# An antibody Fv against the FKBP-type domain of trigger factor

The binder covers a loop-rich surface on the FKBP-type PPIase domain of *Synechococcus* trigger factor, where acidic side chains surround a patch of aromatic and aliphatic ones. Every structure and effect described here is computed for the binding interface, not measured.

Target: GDVAVVSFSGVFSDDKSAIEGGSANGLDVELEEGRMISGFVEGVVGMKPGDKKDVDCQFPDDYPEETCRGRKALFSISLDELKGRELP

Starting Fv: VH: QVQLQQSGPGLVKPSQTLSLTCGISGDSITSSPSTANWLRQSPSRGLEWLGRTYPYSPGNNDYAVSMKSRITINPDTSRNQFSLQLNSVTPEDTAVYYCARMDFFSKDEALNSFHVWGRGTLVTVSS VL: QSVLTQPPSASGTPGQRVTISCSGSSSNIGRNVVNWYQQVPGKPPKLLIYYNNKRPSGVSDRFSGSKSGTSASLAISGLQSEDEADYYCEARDSSLKGYVFGGGTKLTVL

A model of the two together, with the target as the first chain:
């Protein structure tokens, strides 16, 4: 499937604290439902290389990691490259 | 399907550095938000998590408190590998060492579970 | 001296149901998911149960997991000779900021 190369950093929306493991530089992300937390892939749809966007995401209430469980997150996402066709 | 291939010497002398490498096939080390982990197993202590690196987020490492003074785990994204270095080893470090993967943001069995393991490397620390 | 406590052994005869307990604390099982691993001699551990009670693809529905408070349990129904293995529970420990395992339970099928 389509792959986006993204750079991002995430914070929890309530206290703006950094999310452990929630930042990346040049990560290949398959643009497929279920590969990332809710909101992430949807937020990348429509971006073009060079775009930057703040994307609201939601950790589920049953998320295994306690510090993330049920919390909203804000990811600052930069689209570095599209590999394959542009997202619908 | 992802597979992990371990390499490194099986004999190390006390006070030296134990060094192991884990290569990844079937996937890129950075193709998902996966952590690269080292664990070990011995009869006296059982299974122990030693630490991890975040290949997709360079500069981040988590080490077990008991190990943090002696351990280094590094990704090598260009070779699709990651390594373990354990300094100042003693015979108590004799164990089977495993590399393993755990995803951080996935919504499936990879999330917060060691779902892929290497075959293990017996390392004996002896004079 | 493992952080999570398991009985060192368990046994049963073919067709029986066996349970394996795993006892922890509020810093691990009490607030984090429990995973279970099966280890056949000479092989690495294999994920058997994740997220307390879910089975990966390819794991028989004879295996089930549960969690209550600071304890977890693995149940094996319809015991078979190939179930003879070591079983480990595992959880993240929020105080240690790492992953902790039980000491393992050697299951013997008589």
């Amino acid at each position: 499937g389509d792959v986006a190369v993204v750079s991002f950093s995430g914070v929890f929306s309530d206290d703006k604290s950094a999310i452990e493991g929630g930042s990346a530089n040049g990560l290949d992300v398959e643009l497929e439902e279920g590969r990332m937390i809710s909101g992430f892939v949807e937020g990348v749809v429509g971006m073009k290389p060079g775009d930057k966007k703040d994307v609201d995401c939601q950790f589920p209430d049953d998320y295994p990691e306690e510090t993330c469980r049920g919390r909203k997150a804000l990811f600052s996402i930069s689209l570095d490259e599209l590999k394959g066709r542009e997202l619908p | 399907q992802v597979q992990l291939q371990q390499s490194g010497p099986g004999l190390v002398k006390p006070s030296q550095t134990l060094s192991l490498t884990c290569g990844i096939s079937g996937d890129s080390i950075t193709s998902s938000p996966s952590t690269a982990n080292w664990l070990r197993q011995s009869p006296s202590r059982g299974l122990e998590w030693l630490g991890r690196t975040y290949p997709y987020s360079p500069g981040n490492n988590d080490y077990a408190v008991s190990m943090k003074s002696r351990i280094t785990i590094n990704p090598d994204t260009s070779r699709n590998q990651f390594s373990l270095q354990l300094n100042s080893v003693t015979p108590e470090d004799t164990a089977v060492y495993y590399c393993a993967r755990m995803d951080f943001f996935s919504k499936d069995e990879a999330l917060n579970s060691f779902h892929v393991w290497g075959r293990g490397t017996l390392v004996t620390v002896s004079s | 001296q493992s952080v999570l406590t398991q009985p060192p052994s368990a046994s049963g005869t073919p067709g029986q149901r066996v349970t394996i307990s795993c006892s922890g604390s509020s810093s691990n099982i009490g607030r984090n998911v429990v995973n279970w691993y099966q280890q056949v001699p000479g092989k690495p551990p294999k994920l058997l149960i994740y997220y307390n009670n879910k089975r990966p693809s390819g794991v028989s529905d004879r295996f089930s997991g549960s969690k209550s408070g600071t304890s977890a349990s693995l149940a094996i129904s319809g015991l078979q000779s190939e179930d003879e293995a070591d079983y480990y529970c595992e959880a993240r420990d929020s105080s240690l900021k790492g992953y902790v395992f039980g000491g393992g339970t050697k299951l013997t099928v008589l």

Numbering runs sequentially along each chain. Binder residues are marked VH or VL, and unmarked residues belong to the target. Each mutant is built on, and compared with, the working design: the best so far.

## 1. VH S106T + E109P

This CDR-H3 pair is predicted to bind more tightly and becomes the working design. VH S106 only grazes R35, whereas threonine hydrogen-bonds to its backbone. VH E109 has no steady partner, whereas proline rests against P64. Removing an acid near an acidic loop may also help, though the edits' shares cannot be separated. VL R31 loses its salt bridge to E66.

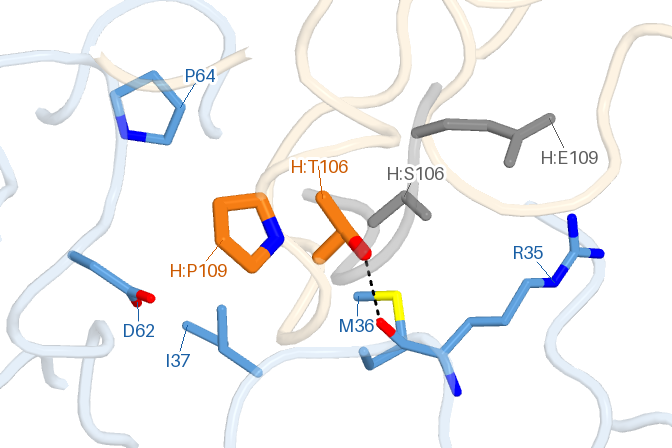
VH S106T + E109P beside R35 and P64, with old side chains gray, new ones orange and target residues blue. In every panel, a dashed line is a polar contact in that particular model; the text counts only contacts that most of the models share.

## 2. VL R31H

Computed binding is essentially unchanged by this CDR-L1 edit, which is not kept. Arginine and histidine both merely brush E66, so there is probably little to lose.

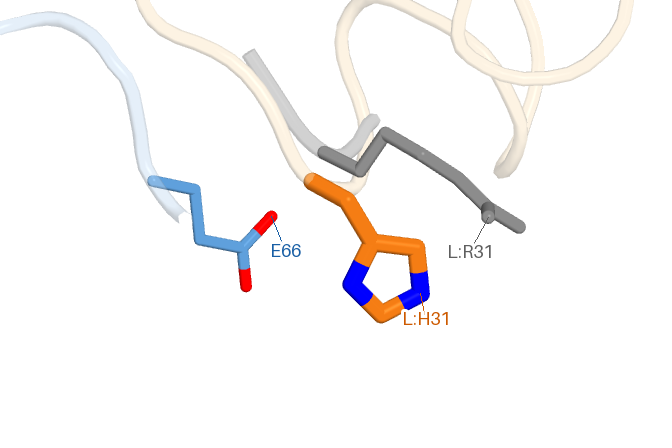
VL R31H beside E66.

## 3. VH R101Y + VL R92P

Editing CDR-H3 and CDR-L3 together is computed to be neutral, and the working design stands. Tyrosine removes a positive charge near R35, which now forms a salt bridge with VH D103. Proline, however, gives up the salt bridge from VL R92 to E65 and hardly reaches P64. Gain and loss may cancel.

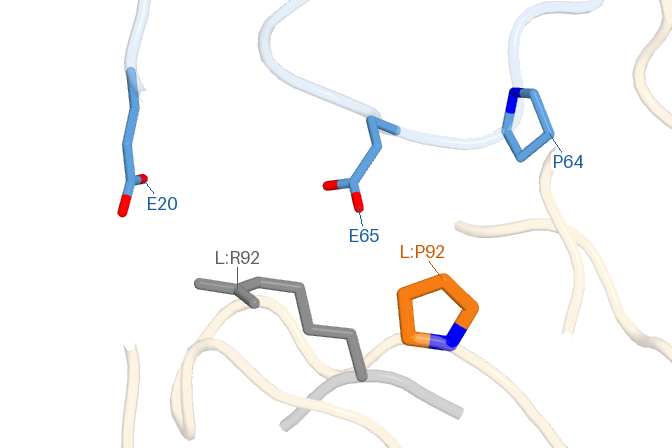
VL R92P near E20, P64 and E65.

## 4. VL Y51E

This CDR-L2 mutant is predicted to bind far more weakly and is dropped. Tyrosine lies against D62, Y63 and P64 and hydrogen-bonds to R69. The glutamate mutant has no reliable pose, so its contacts are uncertain. Losing the ring and placing an acid near D62 are plausible causes.

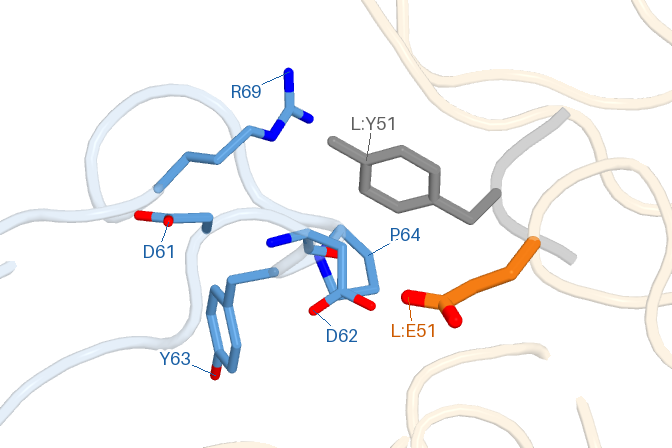
VL Y51E with D61, D62, Y63, P64 and R69.

## 5. VH F104I

With isoleucine at this CDR-H3 position, computed binding goes up, and the edit is kept. Phenylalanine packs against G21, while isoleucine only skims E20, G21 and Y63. The contacts do not explain the gain; a compact, branched hydrophobe may simply suit the loop better.

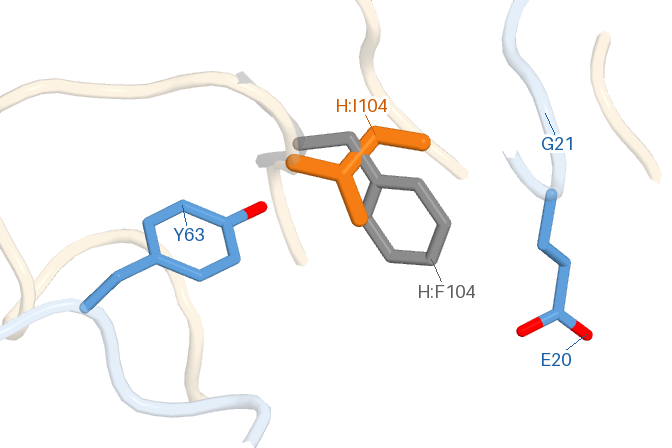
VH F104I near E20, G21 and Y63.

## 6. VH K107I + P109W

These CDR-H3 edits leave predicted binding about level and are set aside. Isoleucine keeps the lysine's backbone hydrogen bond to R35, but packs against R35 instead of M36, I37 and S38. Tryptophan extends the proline's P64 contact to D62, while VL K54 loses its salt bridge there. The changes may offset one another.

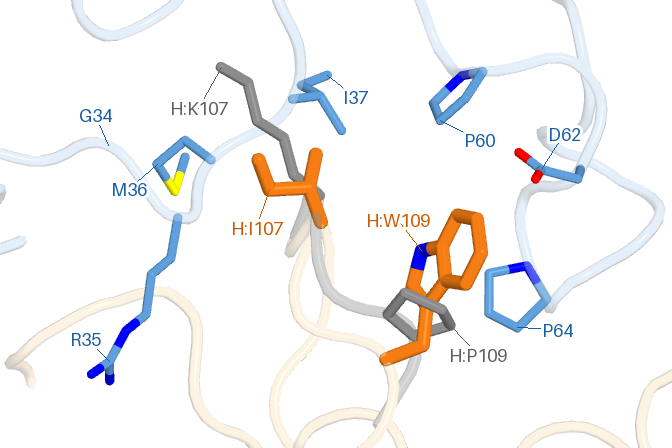
VH K107I + P109W beside R35, M36, I37, D62 and P64.

## 7. VH K107P

Proline here is computed to be strongly unfavorable and is discarded. It reaches F8, F40 and F75, but the backbone hydrogen bond moves from R35 to I37 and the whole binder shifts. VH T30 loses D28, and VH P33 leaves L27 and M36. Proline restricts the backbone and lacks an amide hydrogen, which probably disturbs the loop's alignment.

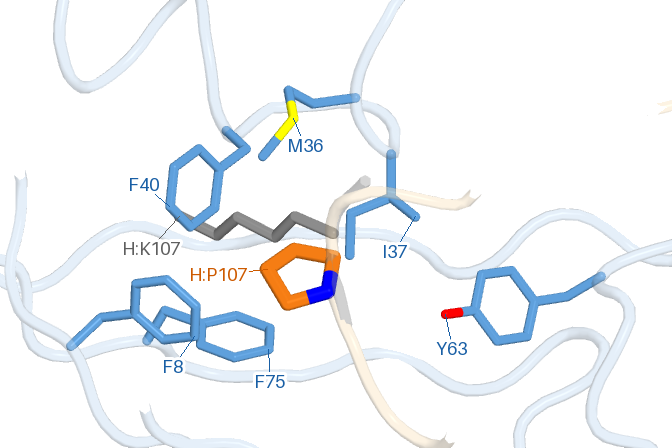
VH K107P near F8, I37, F40 and F75, with the old binder laid onto the new pose.

## 8. VL R31K

Lysine makes no appreciable difference to computed binding, so arginine stays. Both long, basic side chains lie against E66. Like histidine earlier, lysine suggests a tolerant position.

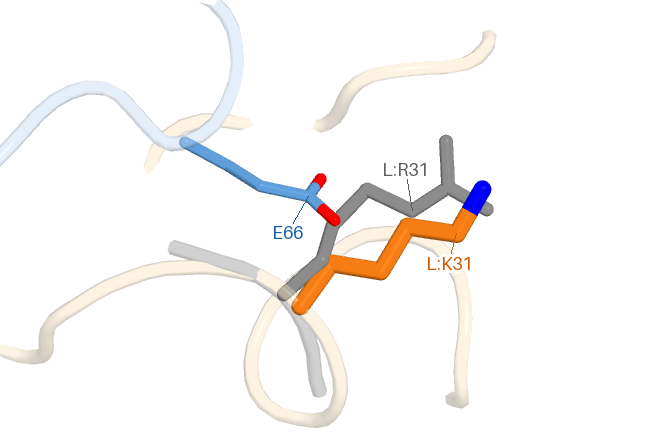
VL R31K beside E66.

## 9. VH P109M

Computed binding goes down with methionine, and proline is retained. Both touch P64, so that contact does not explain the difference. Nearby, VH K107 slips from M36 to G34, suggesting that proline helps shape CDR-H3.

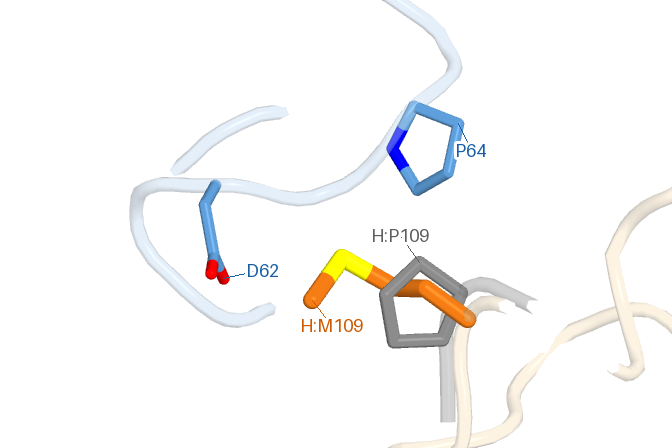
VH P109M near D62 and P64.

## 10. VH S32F

This CDR-H1 edit is computed to be favorable and joins the working design. Serine scarcely meets L27, D28 or R35. Phenylalanine packs against E33, R35 and M36, and its backbone takes over the hydrogen bond to D28 from VH T30. The ring probably gains by covering methionine and the nonpolar stems of the charged residues.

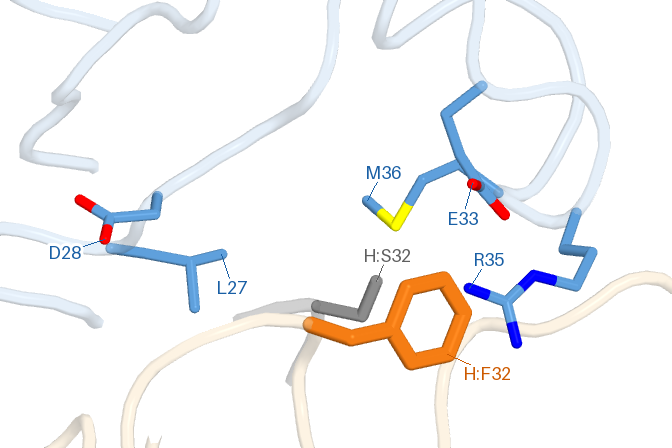
VH S32F with L27, D28, E33, R35 and M36.

## 11. VH K107M + VL N32H

Predicted binding falls steeply for this pair, and neither edit is kept. Methionine preserves the backbone bond to R35, but its packing moves from R35 to M36, I37 and P60. In CDR-L1, histidine bonds to the backbone of P64, where asparagine bonds to that of E66. VH P109 also loses P64. These rearrangements do not reveal which edit is responsible.

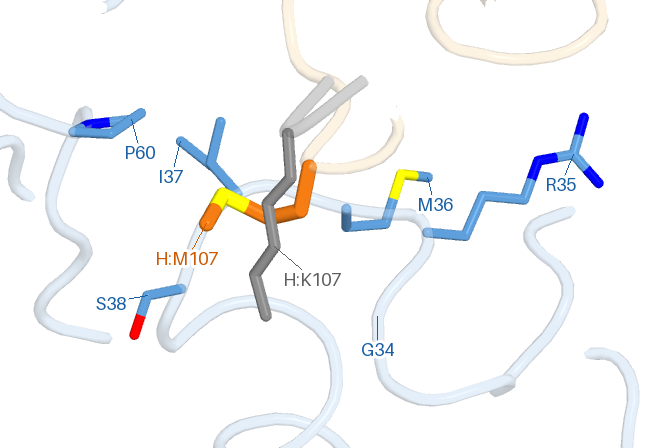
VH K107M near R35, M36, I37 and P60.

## 12. VL R31S + Y51R

The mutant is predicted to bind more weakly, so the working design stays. VL S31 trades packing against E66 for a backbone hydrogen bond to R69. VL R51 gains a salt bridge to D62, but lacks the tyrosine's P64 contact and its bond to the D62 backbone. Since VL 31 appears tolerant, the lost ring is the likelier cause, though this edit is not isolated.

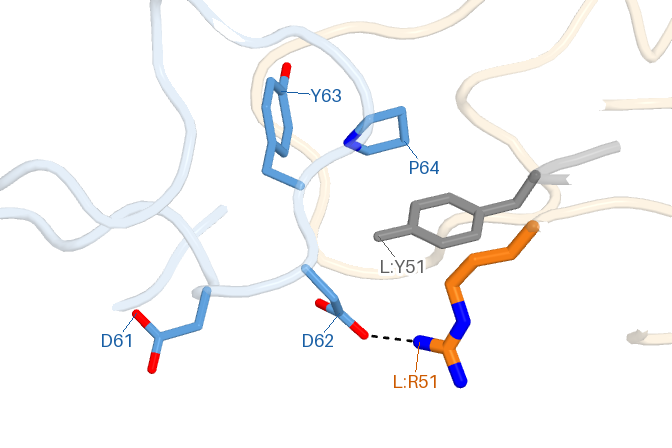
VL Y51R with D61, D62, Y63 and P64.

## 13. VH I104S

Serine sends computed binding sharply down and is rejected. Isoleucine touches E20, G21 and Y63 lightly, and serine only grazes Y63. Farther away, VH F32, VH P33 and VH P109 lose R35, L27 and P64, respectively. With phenylalanine also trailing isoleucine, the position seems to need moderate hydrophobic bulk, perhaps to support the loop.

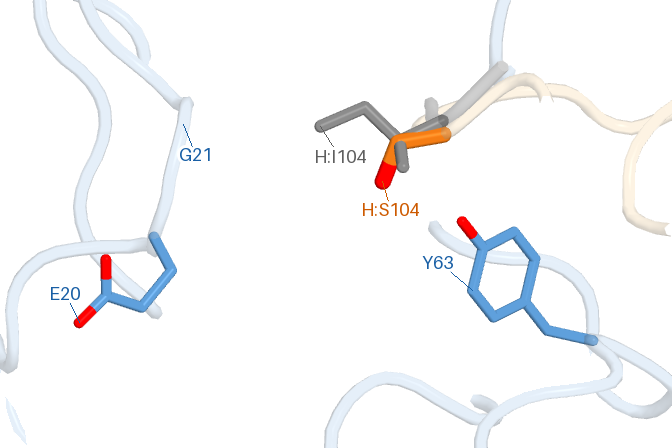
VH I104S near E20, G21 and Y63.

## 14. VH F32M + Y56F

These CDR-H1 and CDR-H2 edits are computed to be unfavorable and are left behind. Methionine still covers R35 and M36 but loses E33, and the D28 backbone bond returns to VH T30. VH F56 keeps A24, N25 and L27 but, lacking the hydroxyl, no longer bonds to the G21 backbone or packs there. Either loss could matter.

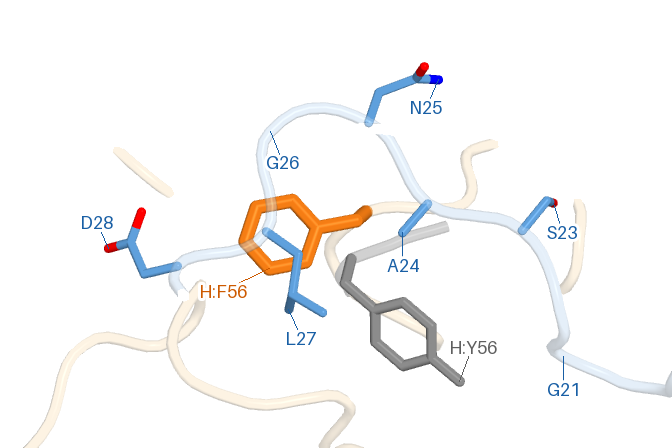
VH Y56F with G21, A24, N25 and L27.

## 15. VH N112W + VL R31H

Computed binding rises, and both edits are carried forward. In CDR-H3, asparagine packs only against P64, while tryptophan spreads across P60, D62, Y63 and P64. VH P109 and VL V33 give up P64, and VH R52 gains a salt bridge to E65. Histidine leaves E66 and just brushes R69. Because VL R31H alone was neutral earlier, the broad indole ring probably supplies the gain.

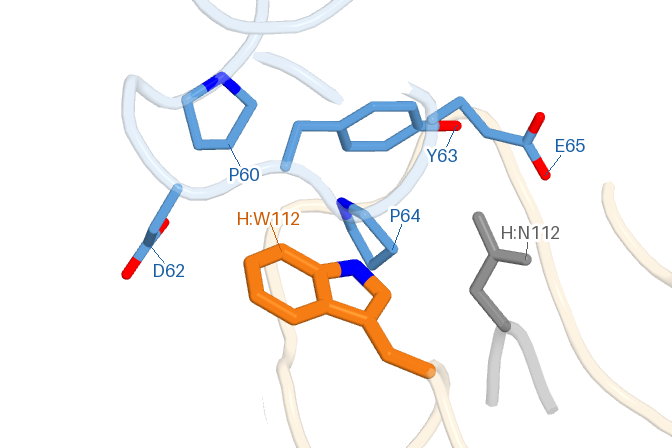
VH N112W with P60, D62, Y63 and P64.

## 16. VH N60I + F105L

This mutant is predicted to bind more tightly and replaces the working design. In CDR-H2, isoleucine packs against E20, which asparagine hardly reaches. In CDR-H3, leucine gives up the phenylalanine's contacts with I19, G21 and G22, keeps F59 and gains F8. Its backbone bonds to I37 and Y63 persist, and VH K107 gains a hydrogen bond to S38. Leucine may fit the aromatic patch better, but either edit could account for the result.

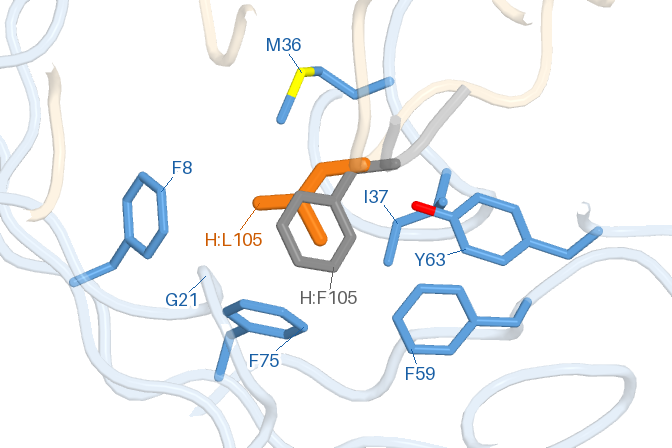
VH F105L with F8, I37, F59 and Y63.

## What the predictions favor

The best design combines VH S32F + N60I + F104I + F105L + S106T + E109P + N112W with VL R31H. It is predicted to bind far more tightly than the starting Fv, with a confidently modelled interface.

Final Fv: VH: QVQLQQSGPGLVKPSQTLSLTCGISGDSITSFPSTANWLRQSPSRGLEWLGRTYPYSPGINDYAVSMKSRITINPDTSRNQFSLQLNSVTPEDTAVYYCARMDILTKDPALWSFHVWGRGTLVTVSS VL: QSVLTQPPSASGTPGQRVTISCSGSSSNIGHNVVNWYQQVPGKPPKLLIYYNNKRPSGVSDRFSGSKSGTSASLAISGLQSEDEADYYCEARDSSLKGYVFGGGTKLTVL

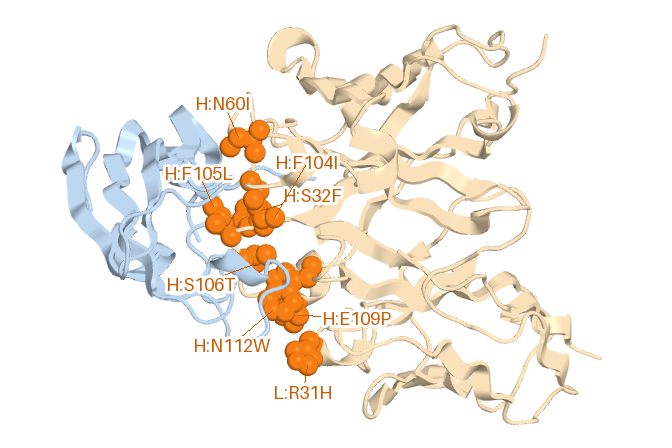
The final complex, with the target pale blue, the binder pale orange and side chains that differ from the start as orange spheres.

The predictions favor nonpolar cover for the target's loops: phenylalanine at VH 32 over R35 and M36, and tryptophan at VH 112 across P60 to P64. Leucine at VH 105 against F8 and F59, and isoleucine at VH 60 against E20, are favored as a pair. Isoleucine at VH 104 and proline at VH 109 appear to support CDR-H3.

Polar contacts complete the fit. VH L105 and VH T106 bond to the backbone of I37 and R35, and the tyrosines at VH 56 and VL 51 bond to G21 and D62. VH R52 and VL R92 meet the acidic E65 and E66 edge, while VL 31 accepts several side chains.

The edits to avoid are an acid at VL 51, serine at VH 104, proline at VH 107 and methionine at VH 109. Mutants that replace either tyrosine also fare worse, even when they add a salt bridge.